A nanobody against the ZAD domain of a Leptidea sinapis protein

The target is a ZAD domain-containing protein from the butterfly Leptidea sinapis, and the chain shown may be only one domain of it.

Target sequence: MNEGLNHKCRACLALDKEMISFDEKVILIFNDLTNLEVKSNDGLPQHVCKSCWDIIELFIQFRERCMSVNWSLRNNLKNLENIFLASGVNSKN

The binder is a nanobody, a single antibody domain that usually grips its target with three loops, CDR1, CDR2 and CDR3. Residues are numbered sequentially along each chain.

Starting design: QVQLVESGGGLVQAGGSLRLSCAASGRTDSIGAMGWFRQAQGKEREFVATINWGSGRTYYTNSVKGRFTISRDDATNTVYLQMNSLKPEDTAIYYCAALRSGNLYGRFYAEKYAYWGQGTQVTVSS

This is the structural model for those sequences.
Amino acid sequence: MNEGLNHKCRACLALDKEMISFDEKVILIFNDLTNLEVKSNDGLPQHVCKSCWDIIELFIQFRERCMSVNWSLRNNLKNLENIFLASGVNSKN
Amino acid sequence: QVQLVESGGGLVQAGGSLRLSCAASGRTDSIGAMGWFRQAQGKEREFVATINWGSGRTYYTNSVKGRFTISRDDATNTVYLQMNSLKPEDTAIYYCAALRSGNLYGRFYAEKYAYWGQGTQVTVSS
Repeated sequence: MNEGLNHKCRACLALDKEMISFDEKVILIFNDLTNLEVKSNDGLPQHVCKSCWDIIELFIQFRERCMSVNWSLRNNLKNLENIFLASGVNSKN
Repeated sequence: QVQLVESGGGLVQAGGSLRLSCAASGRTDSIGAMGWFRQAQGKEREFVATINWGSGRTYYTNSVKGRFTISRDDATNTVYLQMNSLKPEDTAIYYCAALRSGNLYGRFYAEKYAYWGQGTQVTVSS
């Protein structure tokens, strides 16, 4: 029985902080960032402090923004290449 | 604004398959995620599956993992829910929903979704 661990943040081991309890949705979000494959029955802390939770959500938001920007940038390069081909300018040079 | 039009619901026997479609139109560049929610008679609307619009990462409620697959077609701005190995407990009205960019914190919570389809009935007979 790891009673000393049960009260610690899953992300930073802090005590005496406002905690977000793991439920199905919190676990999905935590695993989305960390790839740790956390489960409700693993015998480890089942909550994360508010400050670590805010960091997790910020990183997920940032990752998704980067992915969207990357797609937009690559689409713009494809459009520029198509314009050059249509105008008779070869981008091989 | 975003308009969502669902199709593909119906009656199917247990163990069967069904494919739902949701076509998005309008200001689709404002979408951060799309998903499927369902509401059984007498119950609250629950999360089924969602897909992040930019990355294509997918998420499922535990009861449908391995049986349902969410996907998107970028060319038609259409999201699909392939439902295999259907069970009577999957019987519900299925709603397509879209979440605005910047609100990904709420992607599993119905109350955070800004745009909703009309719903399509899925009935699984035993």

Every structure and every effect on binding described here comes from computation, so read them as reasoned estimates, not laboratory findings.

The starting nanobody sits on a helical patch of the target. In CDR2, Asn52 and Ser55 each hydrogen-bond to the target's Glu64, Arg57 forms a salt bridge with target Asp32, and Tyr59 hydrogen-bonds to that same aspartate. Just beyond CDR2, Thr61 and Asn62 hydrogen-bond to target Glu24. In CDR3, Leu104 lies against Glu64, Tyr105 against Glu57 and Tyr109 against Lys25, while Arg107 makes a second salt bridge with Asp32 and Phe108 covers Lys25, Leu28 and Ile29. The patch is thus greasy in places and charged in others. Each mutant below is built on the best design so far, called the reference.

The first mutant carries three changes in CDR3: Leu104Asn, Tyr105Lys and Arg107Val. It is predicted to weaken binding, so the reference stays. The model finds no placement it trusts, which leaves the new contacts unreadable. In the reference, Leu104 rests on Glu64, Tyr105 on Glu57, and Arg107 pairs with Asp32. Lysine could in principle pair with Glu57, so charge matching alone does not rescue this combination. One likely problem is asparagine, which is more polar than the leucine it replaces.

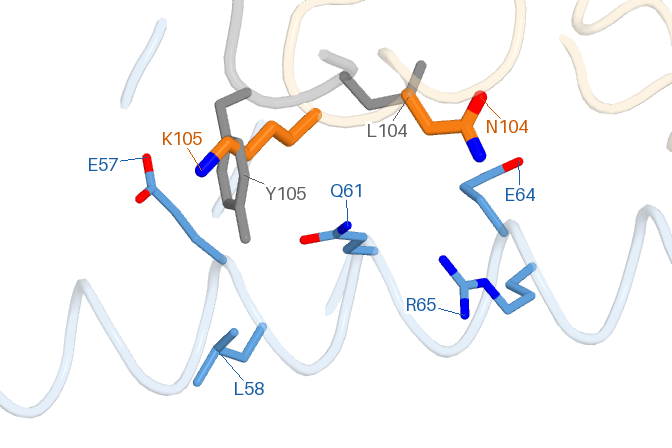
Leu104Asn and Tyr105Lys near target Glu57, Gln61 and Glu64, with the old side chains gray, the new ones orange and the target's residues blue. These views use one predicted model apiece and draw its polar contacts as dashes; a bond that most other predictions lack is treated as absent in the text.

The second mutant combines Asn52Leu and Ser55Gly in CDR2 with Tyr109Phe in CDR3. The modelled interaction gets weaker, and the reference is kept. Again there is no reliable placement to inspect. Before the changes, Asn52 and Ser55 both hydrogen-bond to Glu64, and Tyr109 lies on Lys25. Glycine has no side chain with which to replace serine's hydrogen bond, a probable part of the loss, though the three changes cannot be separated.

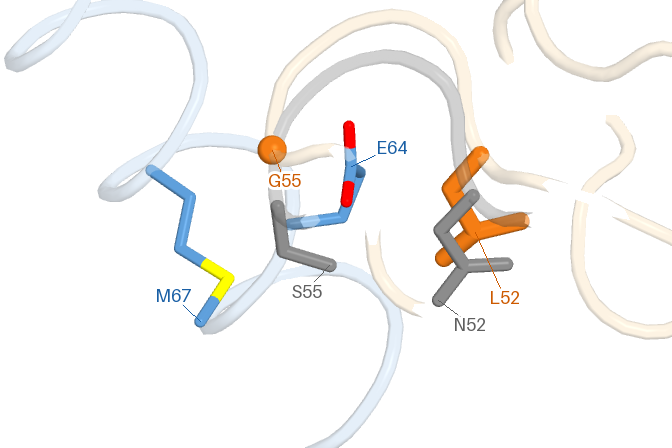
Asn52Leu and Ser55Gly beside target Glu64 and Met67.

Next come Leu104Phe, Tyr105Trp and Tyr109Arg, all in CDR3. This mutant is expected to be a weaker binder and is set aside. The reference residues touch Glu64, Glu57 and Lys25 respectively, but the mutant's own contacts cannot be read with any confidence. Arg109 would bring a positive charge to the place where Tyr109 meets the positive Lys25, so repulsion may contribute.

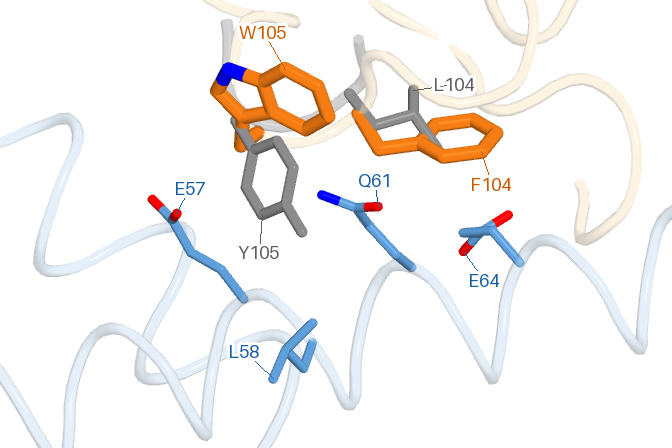
Leu104Phe and Tyr105Trp near target Glu57, Gln61 and Glu64.

The fourth mutant has Asn52Phe in CDR2 and Glu111Asp in CDR3. Together they are predicted to impair binding, and the reference does not move. Asn52 had hydrogen-bonded to Glu64, whereas Glu111 had no lasting contact with the target. Phenylalanine is much bulkier than asparagine and cannot make that side-chain hydrogen bond, which may hurt. With no dependable placement, this remains a guess.

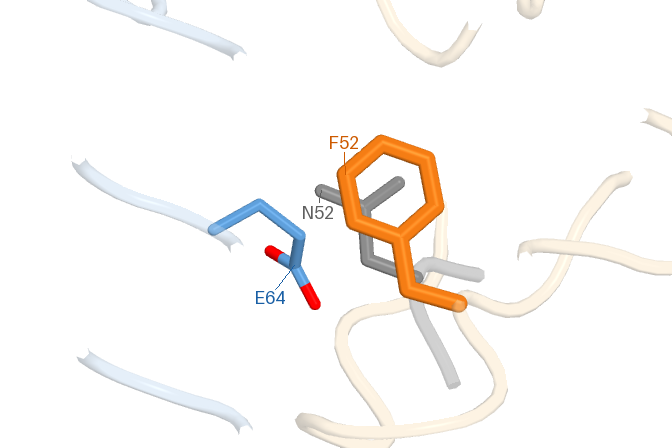
Asn52Phe facing target Glu64.

The fifth mutant takes Gly32Glu in CDR1 together with Asn52Leu and Gly54Phe in CDR2. It is predicted to strengthen binding and becomes the new reference. Gly54 had only brushed Ser68; Phe54 now covers Met67, Ser68 and Trp71, and its backbone hydrogen-bonds to Glu64. Leu52 gives up asparagine's hydrogen bond but still rests on Glu64, as does Glu32. Elsewhere, Tyr59 reaches Leu28, Leu104 reaches Ile60, and Arg107 lies on Ile29 after losing its salt bridge with Asp32. A large aromatic ring meeting greasy Met67 and Trp71 is the likeliest source of the gain, although the changes came together.

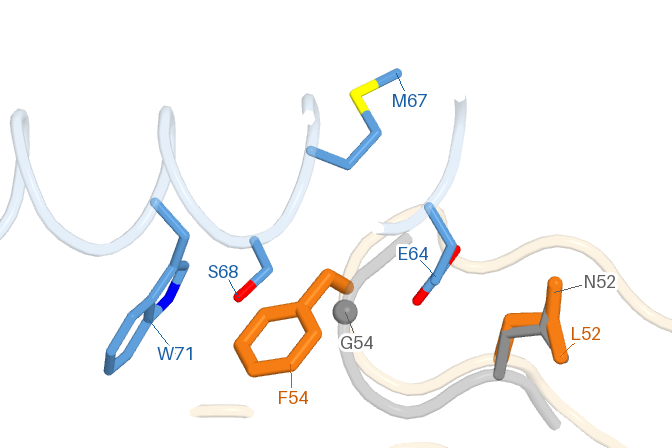
Asn52Leu and Gly54Phe with target Glu64, Met67, Ser68 and Trp71.

The sixth mutant is Glu32Gly, Leu52Phe and Phe54Tyr, which returns position 32 to its starting residue. The modelled interaction gets weaker, so these changes are not carried forward. Tyr54 keeps all the listed contacts of Phe54, and Phe52 touches Ile60 as well as Glu64. Gly32, however, hardly reaches Glu64, and contacts from Arg57 to the backbone of Asp32, Tyr59 to Leu28 and Leu104 to Ile60 disappear, while Leu104's backbone gains a hydrogen bond to Gln61. The contacts do not show which change is responsible.

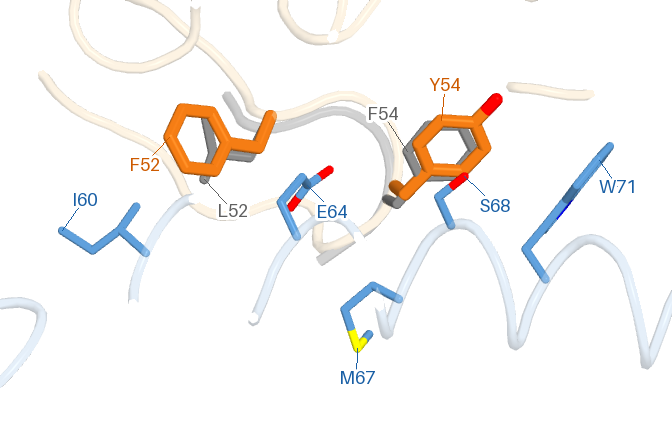
Leu52Phe and Phe54Tyr around target Ile60, Glu64, Met67, Ser68 and Trp71.

In the seventh mutant, Trp53Ile in CDR2 joins Asn103Arg and Arg107Met in CDR3. The trio is expected to help, and it becomes the reference. Position 53 only grazes Glu64 before and after. Arg107 had paired with Glu57 and rested on Ile29; Met107 gives up the salt bridge and most of the Ile29 contact. Arg103, where asparagine had no steady contact, now pairs with Glu57 instead. Opposite charges suit each other, so this new pairing plausibly offsets the old one. The backbones of Gly102 and Leu104 also hydrogen-bond to Gln61, and Tyr105 reaches Lys25, though Arg57 loses its hydrogen bond to Asp32's backbone and Tyr59 its contact with Leu28.

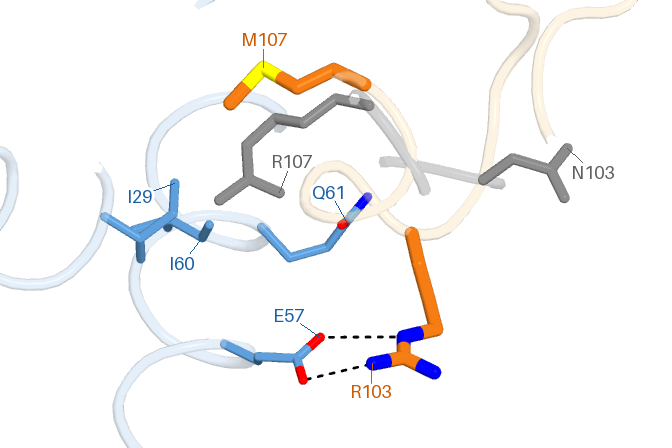
Asn103Arg and Arg107Met near target Ile29, Glu57, Ile60 and Gln61.

The eighth mutant pairs Leu52Val in CDR2 with Gly102Ala in CDR3. It is expected to be a far weaker binder, and the reference holds. Both changes look small: valine is slightly shorter than leucine, and alanine adds one methyl group to glycine. Leu52 had rested on Glu64, and Gly102's backbone had hydrogen-bonded to Gln61. Because the model offers no trustworthy placement, the contacts cannot say which change matters.

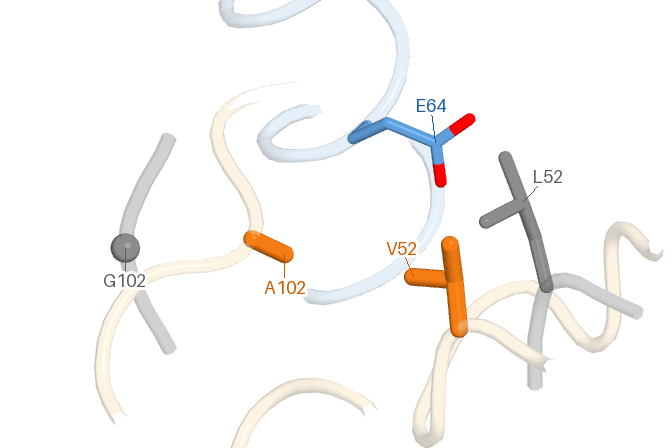
Leu52Val and Gly102Ala, with target Glu64 drawn.

Then Phe54Tyr in CDR2 is combined with Leu104Asn in CDR3. Binding is predicted to be greatly impaired, and the mutant is dropped. Phe54 had covered Met67, Ser68 and Trp71; Leu104 had touched Ile60, Gln61 and Glu64. Tyrosine kept the contacts of Phe54 in an earlier mutant, so the polar asparagine beside greasy Ile60 is a reasonable suspect, but no confident structure exists to test that.

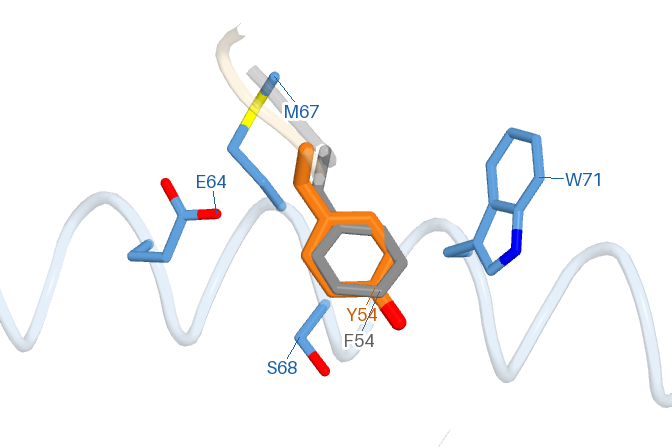
Phe54Tyr near target Glu64, Met67, Ser68 and Trp71.

The tenth mutant changes three CDR2 residues: Phe54Thr, Arg57Gln and Tyr59Ala. It is predicted to weaken binding severely, leaving the reference in place. Phe54 had covered the Met67 and Trp71 area, Arg57 had paired with Asp32, and Tyr59 had hydrogen-bonded to Asp32. Glutamine has no charge to offer the aspartate, and threonine and alanine are much smaller than the rings they replace. Any of these losses could matter; the model gives no reliable new contacts.

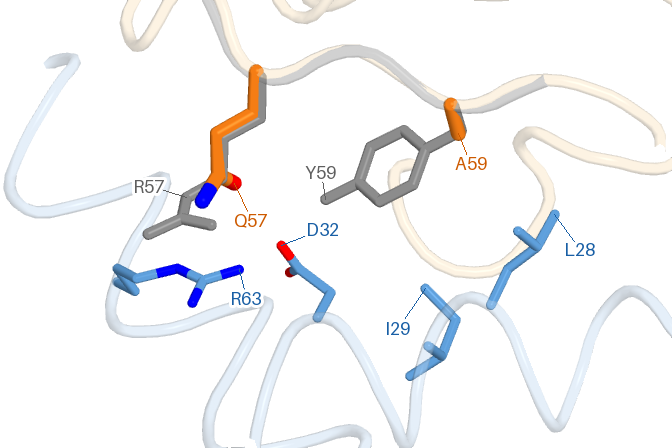
Arg57Gln and Tyr59Ala, laid onto the earlier design's pose, near target Leu28, Ile29, Asp32 and Arg63.

The eleventh mutant has two CDR3 changes, Ser101Pro and Phe108Leu. Binding is predicted to improve, and this mutant is the reference from here on. Position 101 has no steady target contact with either residue. Leu108 is smaller than phenylalanine yet still greasy, and it keeps the contacts with Lys25, Leu28 and Ile29. Around them, Glu32 hydrogen-bonds to Gln61 and rests on Glu64, and Arg103's backbone hydrogen-bonds to Gln61. In exchange, Arg103 loses its salt bridge with Glu57, Gly102 its hydrogen bond to Gln61, and Tyr105 its contact with Lys25. This mixed balance does not clearly explain the gain.

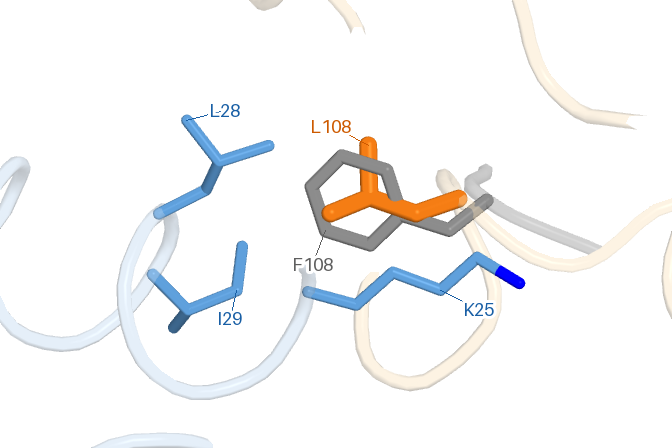
Phe108Leu against target Lys25, Leu28 and Ile29.

The twelfth mutant brings Arg57Asn in CDR2, and Gly102Pro and Tyr109Arg in CDR3. The modelled interaction becomes much weaker, so the reference stands. Arg57 had its salt bridge with Asp32 despite lying close to the like-charged Arg63; Gly102 only skimmed Gln61, and Tyr109 lay on Lys25. Neutral asparagine cannot replace the salt bridge, a likely cost, though proline and the second arginine arrive with it and no placement is trusted.

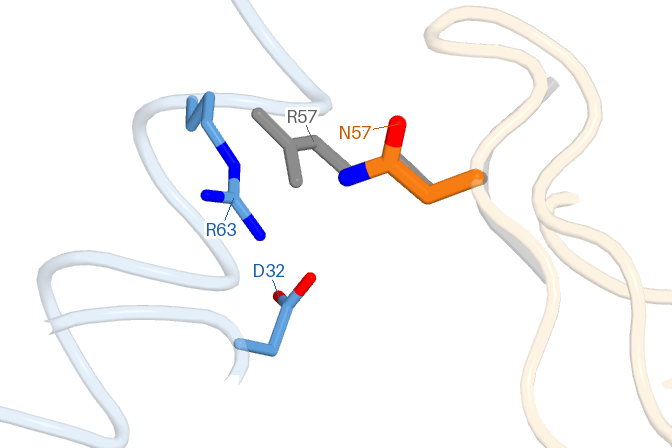
Arg57Asn, laid onto the earlier design's pose, near target Asp32 and Arg63.

Phe54Pro in CDR2 and Gly102Ser in CDR3 make up the thirteenth mutant. These changes are expected to hurt badly and are discarded. Here the contacts can be read. Pro54 still touches Met67 and Ser68 but loses Trp71 and the backbone hydrogen bond to Glu64, while Ser102 skims Gln61 just as glycine did. Glu32 loses its contacts with Gln61 and Glu64, Arg103 loses its hydrogen bond to Gln61, and framework Phe47 gains Leu28. The missing aromatic ring at position 54 probably contributes.

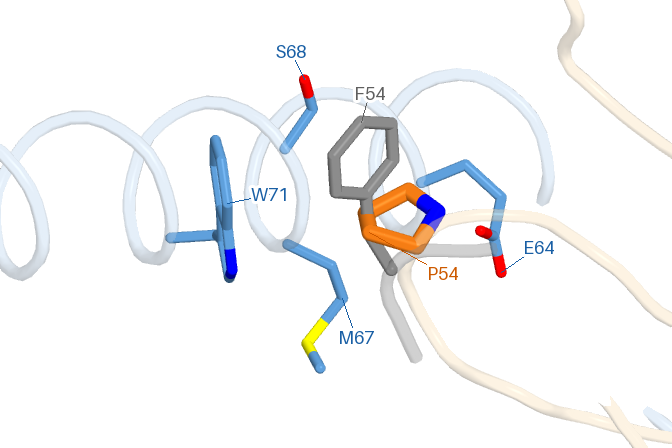
Phe54Pro near target Glu64, Met67, Ser68 and Trp71.

The fourteenth mutant contains Phe54Leu in CDR2, plus Gly102Thr and Tyr109Ile in CDR3. It is predicted to be a much weaker binder, and nothing is carried forward. Leu54 is greasy but lacks the ring that Phe54 laid over Met67 and Trp71, and Ile109 likewise lacks the ring that Tyr109 set on Lys25. Losing aromatic surface is a plausible reason, but the new placement is too uncertain to confirm it.

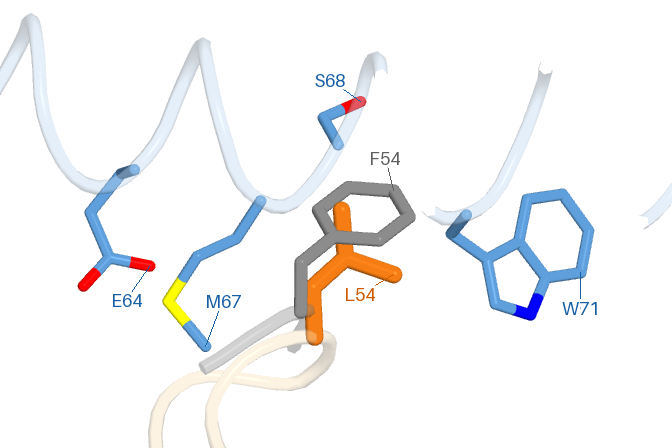
Phe54Leu near target Glu64, Met67, Ser68 and Trp71.

The fifteenth mutant alters CDR3 alone, with Leu104Glu, Tyr105Ser and Tyr109Thr. Binding is predicted to weaken greatly, and the reference is retained. Glu104 still touches Glu64 but loses Ile60 and Gln61; Ser105 stays on Glu57 and even gains a hydrogen bond to it; Thr109 scarcely meets Lys25. Losses spread to Glu32 and to Phe54's backbone hydrogen bond, against small gains by Phe47 at Leu28 and by Leu108's backbone at Lys25. Placing a negative glutamate against the negative Glu64 is probably unfavorable.

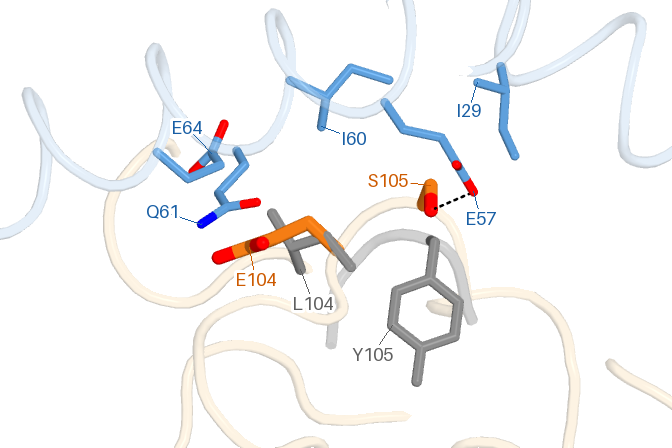
Leu104Glu and Tyr105Ser near target Ile29, Glu57, Ile60, Gln61 and Glu64.

The last mutant joins Leu52His in CDR2 to Tyr105Lys and Leu108Tyr in CDR3. It is expected to bind far more weakly, and the reference remains. The nanobody also settles in a different pose, so contacts cannot be compared one for one. His52 touches Met67 instead of Glu64, Lys105 loses Glu57 and only grazes Gln61 and Glu64, and Tyr108 still meets Lys25, Leu28 and Ile29. Keeping those last contacts is evidently not enough, but the contacts do not isolate a cause.

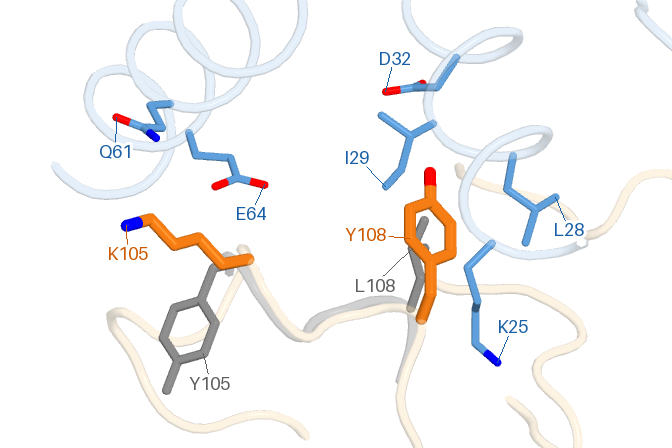
Tyr105Lys and Leu108Tyr, with the old binder laid onto the new pose, near target Lys25, Leu28, Ile29, Asp32, Gln61 and Glu64.

The best design overall is therefore the eleventh mutant, predicted to bind far more strongly than the start, with moderate confidence in its modelled interface.

Final design: QVQLVESGGGLVQAGGSLRLSCAASGRTDSIEAMGWFRQAQGKEREFVATILIFSGRTYYTNSVKGRFTISRDDATNTVYLQMNSLKPEDTAIYYCAALRPGRLYGMLYAEKYAYWGQGTQVTVSS

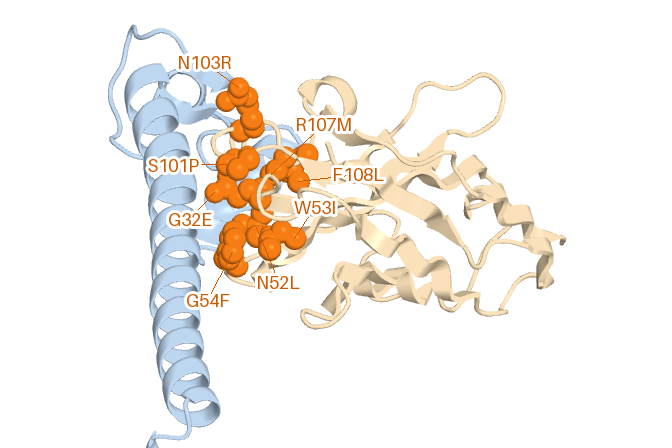
The whole final complex, with the target pale blue, the binder pale orange and the side chains that differ from the start shown as orange spheres.

For this target, the predictions favor a greasy, aromatic residue at position 54, set over Met67 and Trp71. Phenylalanine is the best found; threonine, proline and leucine all came in much weaker mutants, and tyrosine, which kept the contacts, did not help in its combinations. Leucine at 52 did well only alongside Glu32 and Phe54, and phenylalanine, valine and histidine there all came in weaker mutants. Arg57 appears worth keeping opposite Asp32, with Tyr59 beside it, as does Ser55 at Glu64. In CDR3, the predictions favor leucine at 104, near Ile60 and Gln61, and a greasy residue at 108, over Leu28 and Ile29. Tyrosine remains the best choice found at 105 and 109, and glycine at 102. Things to avoid are extra negative charge against Glu64, positive charge against Lys25, and small or polar replacements for the greasy contacts. Most changes were tried in groups, so these are preferences to test one at a time, not settled rules.